# Designing a nanobody against 7,8-dihydroneopterin aldolase

The nanobody covers a patch where a strand runs beside a helix on 7,8-dihydroneopterin aldolase from a Bacteroidota bacterium. The strand offers backbone hydrogen bonds and aromatic side chains, while the helix carries both polar and charged groups. Every effect on binding described here comes from calculations on modelled structures, with nothing measured experimentally.

Target sequence: MVTIELEEIEFYAHHGCFDEERTIGTRFTVSLTIKARVDRAVDSDKLQDTIDYQQIVEITASEMKRPSNLLEHVAGRIASALMNSFPAIEKIKVKVSKMNPPLCCHTNKVSVCIQQSREKP

Starting nanobody: QVQLQESGGGLVQAGGSLRLSCTASGRTLSTYNVGWFRQAPGKDREFVAAISRSGGITDNAGSVKGRFTISRDNAKNTVYLQMNSLKPEDTAVYYCAATRMYGATTEEGYDYWGQGTQVTVSS

Numbering runs sequentially along each chain rather than by an antibody scheme. At the start, the binder's CDR2 meets the helix through S54, I57 and D59, while M101, Y102 and A104 of CDR3 lie along the strand. Each mutant is made from, and compared with, the template, meaning the best design so far.

## CDR2 and the helix

D59G lowers predicted affinity. The binder's D59 forms a salt bridge with target K65, which glycine cannot replace, and the mutant has no reliably modelled binding position. The charge pair probably helps anchor CDR2.

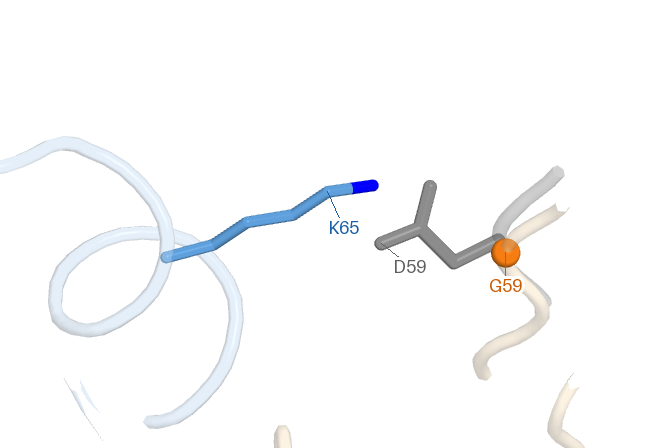
D59G beside target K65, with the old side chain gray, the new one orange and target residues blue. Dashes in these pictures mark polar contacts in a single prediction; some don't hold up in repeat predictions, and the text doesn't count them.

With S54Q, predicted affinity is about the same. Serine hydrogen bonds to the target's own Q54, and glutamine keeps that bond while adding some packing. The longer polar group fits without evident benefit, so serine stays.

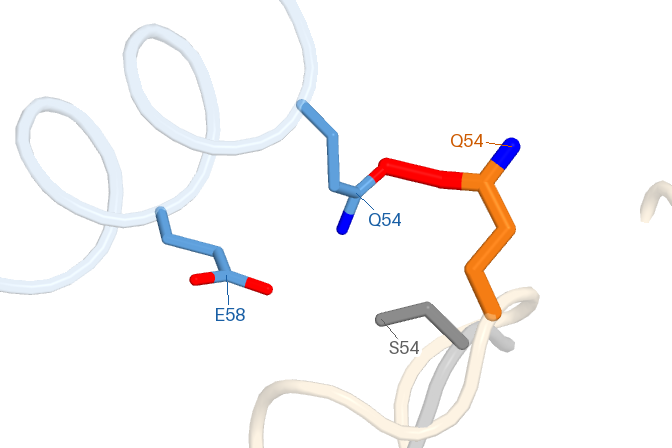
S54Q with target Q54 and E58.

Predicted affinity is lower for I57K. Isoleucine rests against target E58, and although lysine might seem a natural partner for glutamate, the mutant's placement is uncertain. A branched hydrophobic group may suit this spot better than a flexible charged one.

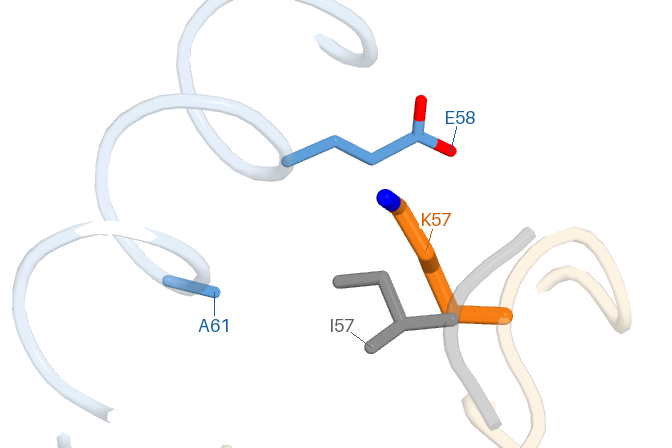
I57K with target E58 and A61.

## CDR3, the strand and the neighbouring helix

R100K leaves predicted affinity essentially unchanged. Arginine and lysine both only graze target E10, and the positive charge is conserved, so there is little to distinguish them. The template keeps arginine.

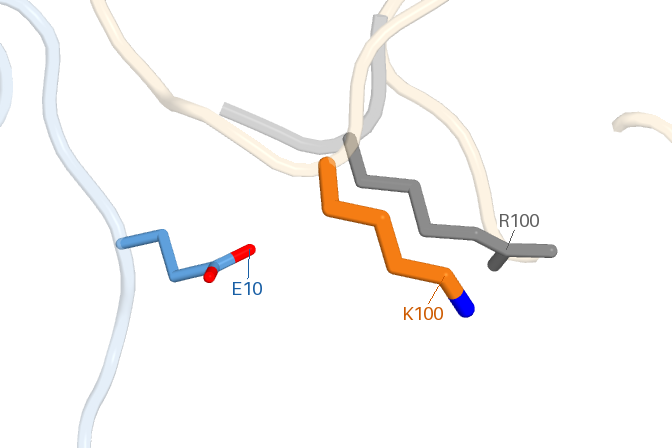
R100K near target E10.

A104Y gives much lower predicted affinity. The binder's alanine sits against target Y12, whereas the tyrosine mutant finds no convincing binding mode. There is probably too little room for a second ring.

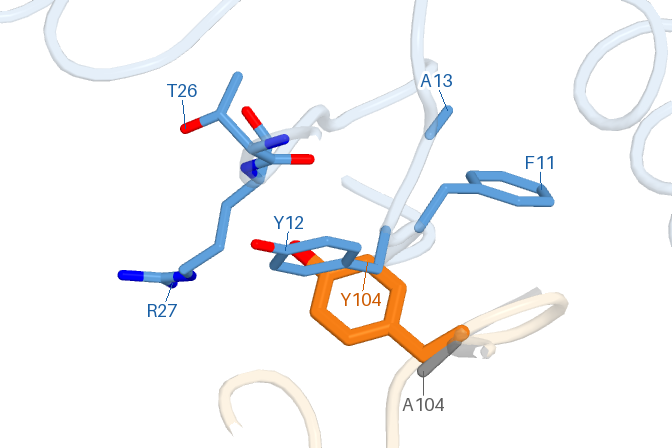
A104Y laid onto the template's pose, with target F11, Y12, A13, T26 and R27.

For D59L, predicted affinity is far lower. Leucine is close to aspartate in size but cannot pair with target K65, and the complex becomes uncertain. Taken with the glycine result, this suggests that charge matters more here than filling space.

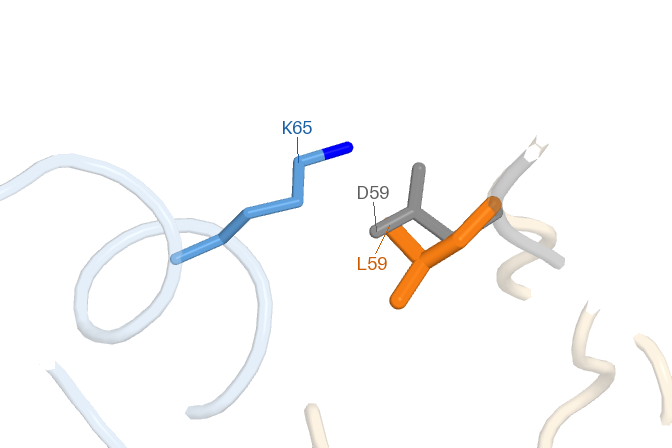
D59L beside target K65.

Combining I57R, M101R, Y102M and A104V lowers predicted affinity sharply. In the template, I57 leans on target E58 and A104 on Y12. M101 spreads across target E10, F11, Y12 and R27, while Y102 touches I9, F11 and V57 and makes backbone hydrogen bonds with E10 and Y12. The mutant cannot be placed reliably. Arginine at 101 might be repelled by target R27, but no substitution can be singled out.

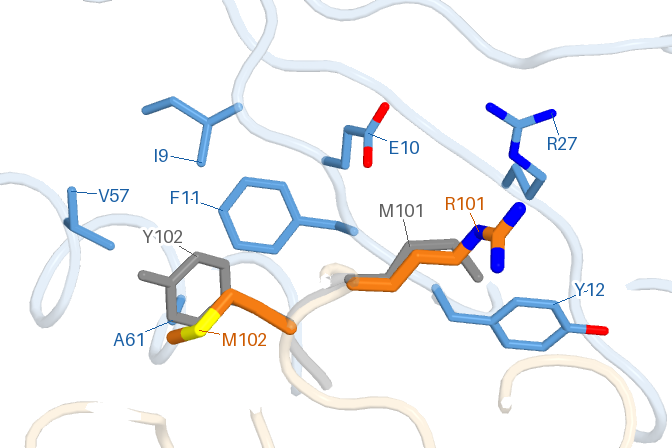
Y102M and M101R laid onto the template's pose, with target I9, E10, F11, Y12, R27, V57 and A61.

T105V makes little difference to predicted affinity. Threonine only brushes target H14, and valine makes no lasting contact. The hydroxyl apparently contributes little, and the template is unchanged.

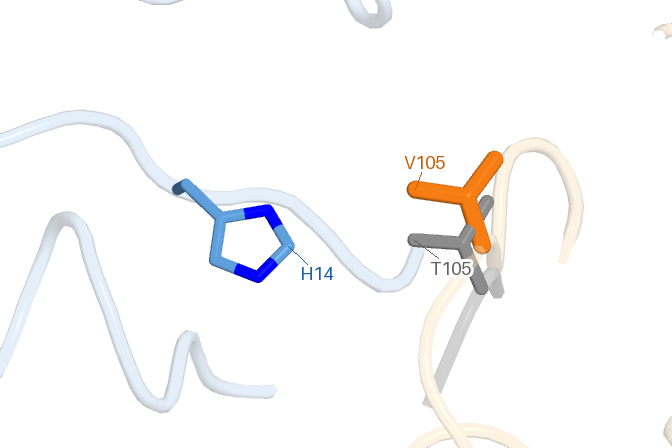
T105V near target H14.

Y102N brings a large drop in predicted affinity. The tyrosine ring lies against target I9, F11 and V57, and with asparagine no dependable complex emerges. A small polar amide is probably a poor match for these hydrophobic neighbours.

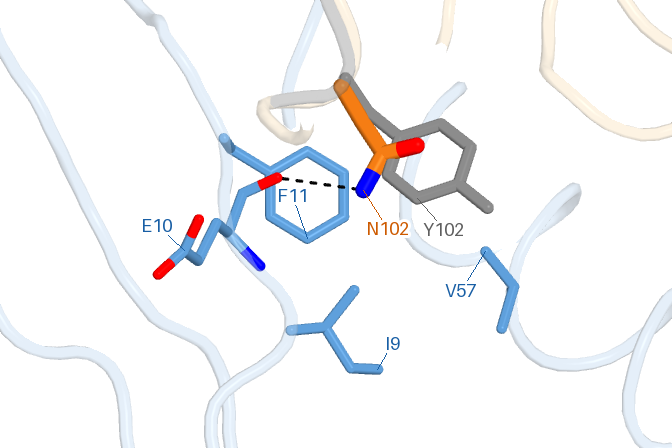
Y102N with target I9, E10, F11 and V57.

The mutant carrying S54K, G56H, T58Y and Y102Q also has far lower predicted affinity. Beforehand, binder S54 hydrogen bonds to target Q54, G56 skims target E58, T58 has no stable contact and Y102 occupies the hydrophobic patch. Afterwards, the binding position is unclear. Glutamine at 102 may share asparagine's problem, though the CDR2 substitutions could also be responsible.

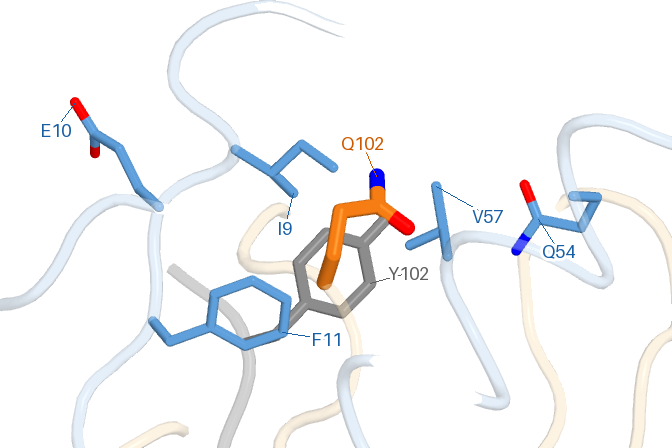
Y102Q with target I9, E10, F11, Q54 and V57.

Y102L raises predicted affinity and becomes the template. Leucine preserves the backbone hydrogen bonds to target E10 and Y12 and the packing on F11, while giving up contact with I9 and V57. Lost contacts do not explain a gain, but a compact hydrophobic side chain may let the backbone settle more comfortably against the strand.

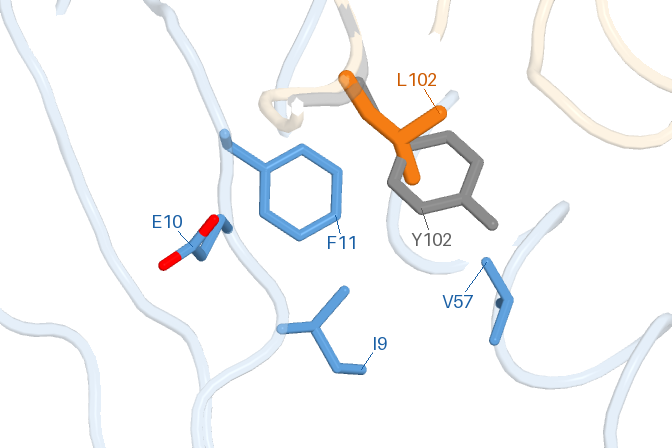
Y102L with target I9, E10, F11 and V57.

## CDR3 between the strand and K65

With G103L, predicted affinity is lower. Glycine has only a glancing contact with target Y12, while leucine reaches F11, A61, M64 and K65. The added packing does not account for the decline. Possibly the branched hydrocarbon crowds the loop or interferes with the lysine's polar surroundings.

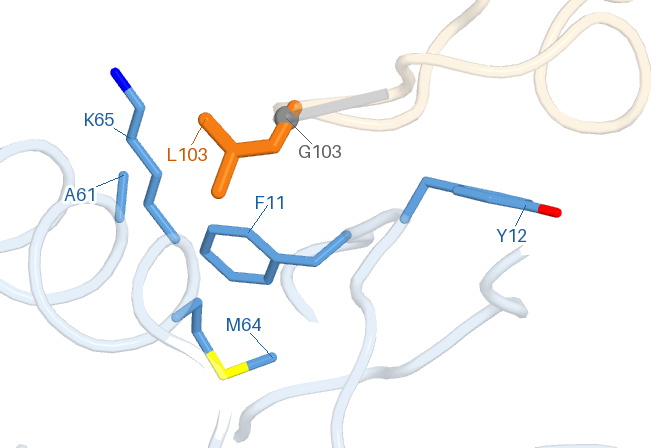
G103L with target F11, Y12, A61, M64 and K65.

T105K lowers predicted affinity too. In place of threonine's faint contact with target H14, it puts a positive charge near target K65. Repulsion between the lysines is the likely cost.

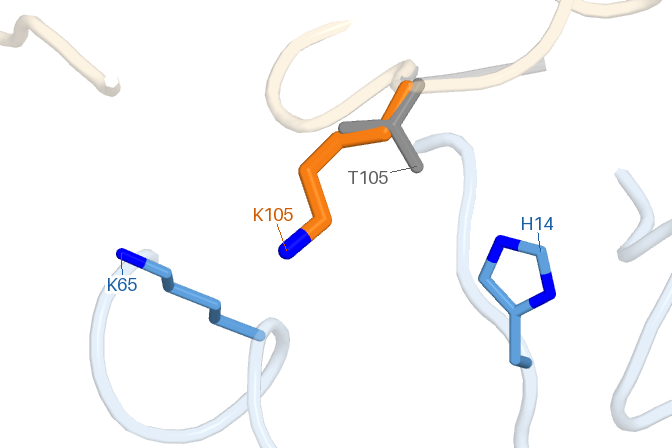
T105K with target H14 and K65.

Predicted affinity is higher with T105D, which is carried forward. Where threonine hardly reaches target H14, aspartate hydrogen bonds to it and forms a salt bridge with K65. The backbone of binder G103 also gains a hydrogen bond to K65. With valine neutral in effect and lysine unfavourable, negative charge seems to be what this position rewards.

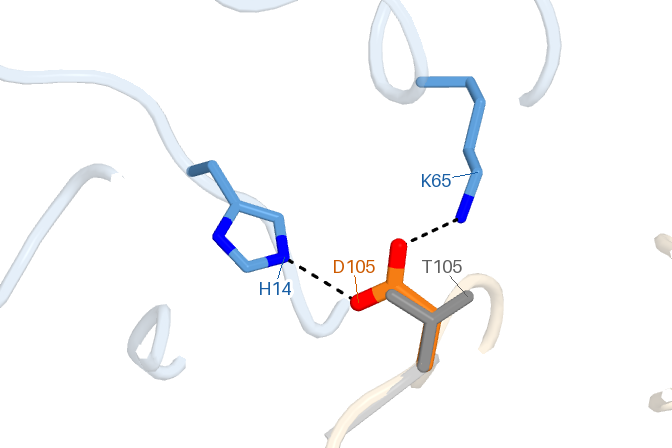
T105D with target H14 and K65.

## Both loops and the edges of the patch

Together, I57L, D59G, R100L and D111R make predicted affinity much lower. Leucine at 57 still rests on target E58, but the salt bridge from D59 to K65 disappears. So do the bridges that the current template makes from R100 to target E10 and from D111 to target R27. Binder G103 also loses its bond to K65, and T106 its packing on target I24. The combined loss of charge pairs is a plausible cause, with D59G already unfavourable alone in the starting design.

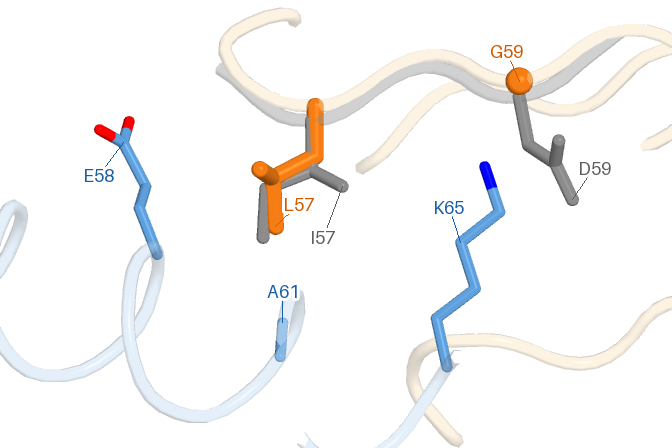
I57L and D59G with target E58, A61 and K65.

The set R100K, M101W, G109M and D111H yields far lower predicted affinity. It alters the salt-bridge partners of target E10 and R27, enlarges the methionine lying across the strand, and adds a side chain where G109 just reaches target Y12. No trustworthy binding mode remains. Tryptophan may be too bulky at 101, but it is not tested separately.

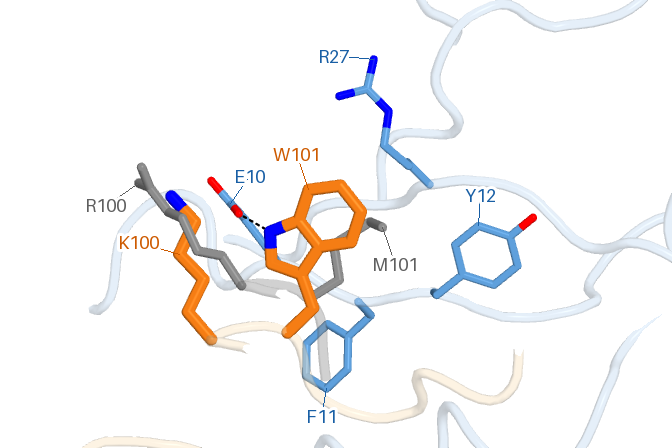
M101W and R100K with target E10, F11, Y12 and R27.

G56N holds predicted affinity roughly level and is not adopted. Asparagine turns glycine's marginal contact with target E58 into a hydrogen bond. That bond may do little more than replace ones the groups already make with water.

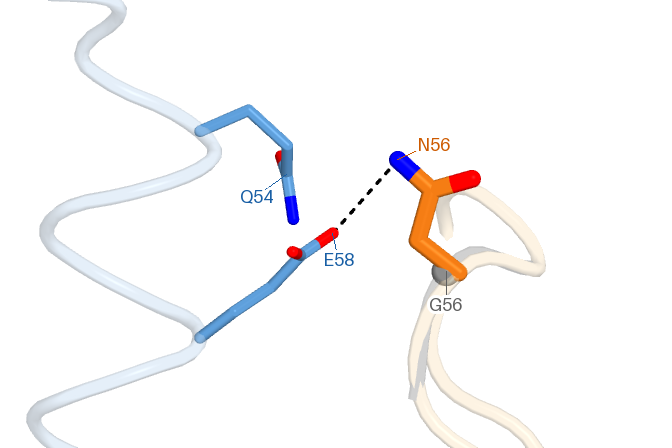
G56N with target Q54 and E58.

The combination of D59E, G103N, T106M and D111S has higher predicted affinity and becomes the template. Glutamate at 59 retains the salt bridge to target K65. Position 103 trades its backbone bond to K65 for packing on that lysine and a hydrogen bond to the backbone of target A61, a polar interaction that leucine's side chain cannot offer. Methionine at 106 gives up threonine's hydrogen bond to the backbone of target I24 but packs on both I24 and Y12. Meanwhile, S111 loses the bridge to target R27, and binder E108 no longer touches I24. The gain belongs to the whole set, though it shows that the R27 bridge is dispensable in this setting.

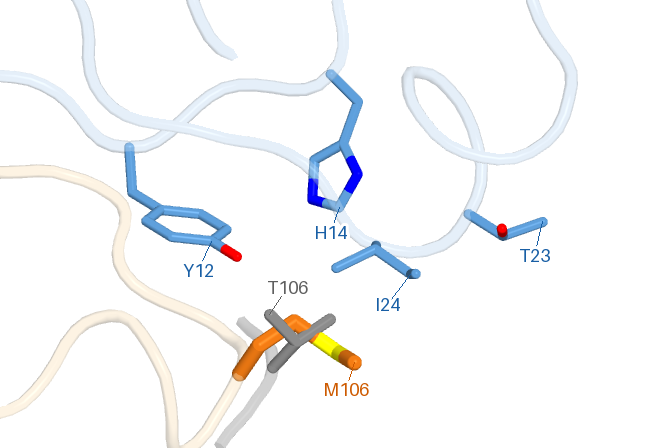
T106M with target Y12, H14, T23 and I24.

## What the surface asks of a binder

The best design carries D59E, Y102L, G103N, T105D, T106M and D111S. Its interface is modelled with confidence, and its predicted affinity is far higher than that of the starting nanobody.

Final nanobody: QVQLQESGGGLVQAGGSLRLSCTASGRTLSTYNVGWFRQAPGKDREFVAAISRSGGITENAGSVKGRFTISRDNAKNTVYLQMNSLKPEDTAVYYCAATRMLNADMEEGYSYWGQGTQVTVSS

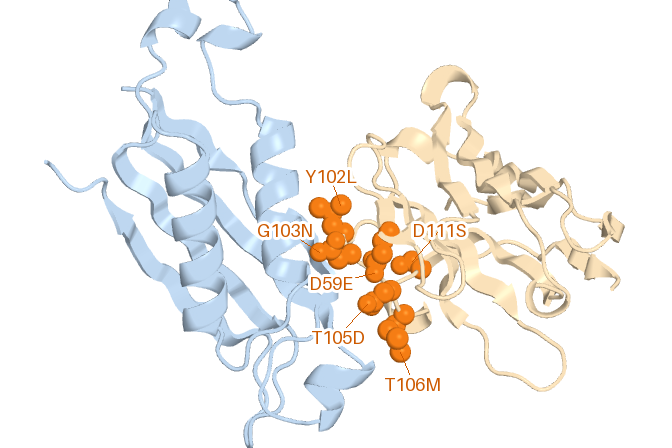
The final complex, with the target pale blue, the binder pale orange and side chains that differ from the start as orange spheres.

Along the strand, the predictions favor a CDR3 whose backbone pairs with target E10 and Y12, with a compact hydrophobic leucine at 102 against F11. Methionine at 101 and a small alanine at 104 complete that face. Around target K65 they favor acidic side chains at binder positions 59 and 105, the latter also reaching H14.

On the helix, they favor keeping isoleucine at 57 against target E58, while either serine or glutamine at 54 can bond to target Q54. Asparagine at 103 and methionine at 106 suit the model, although they are supported only as part of a combination.

The predictions argue against removing the acid at 59, placing lysine at 57 or 105, putting a small polar amide at 102, or introducing leucine at 103 or a large ring at 104. On this surface, matching charge and size appears to count for more than simply adding contacts.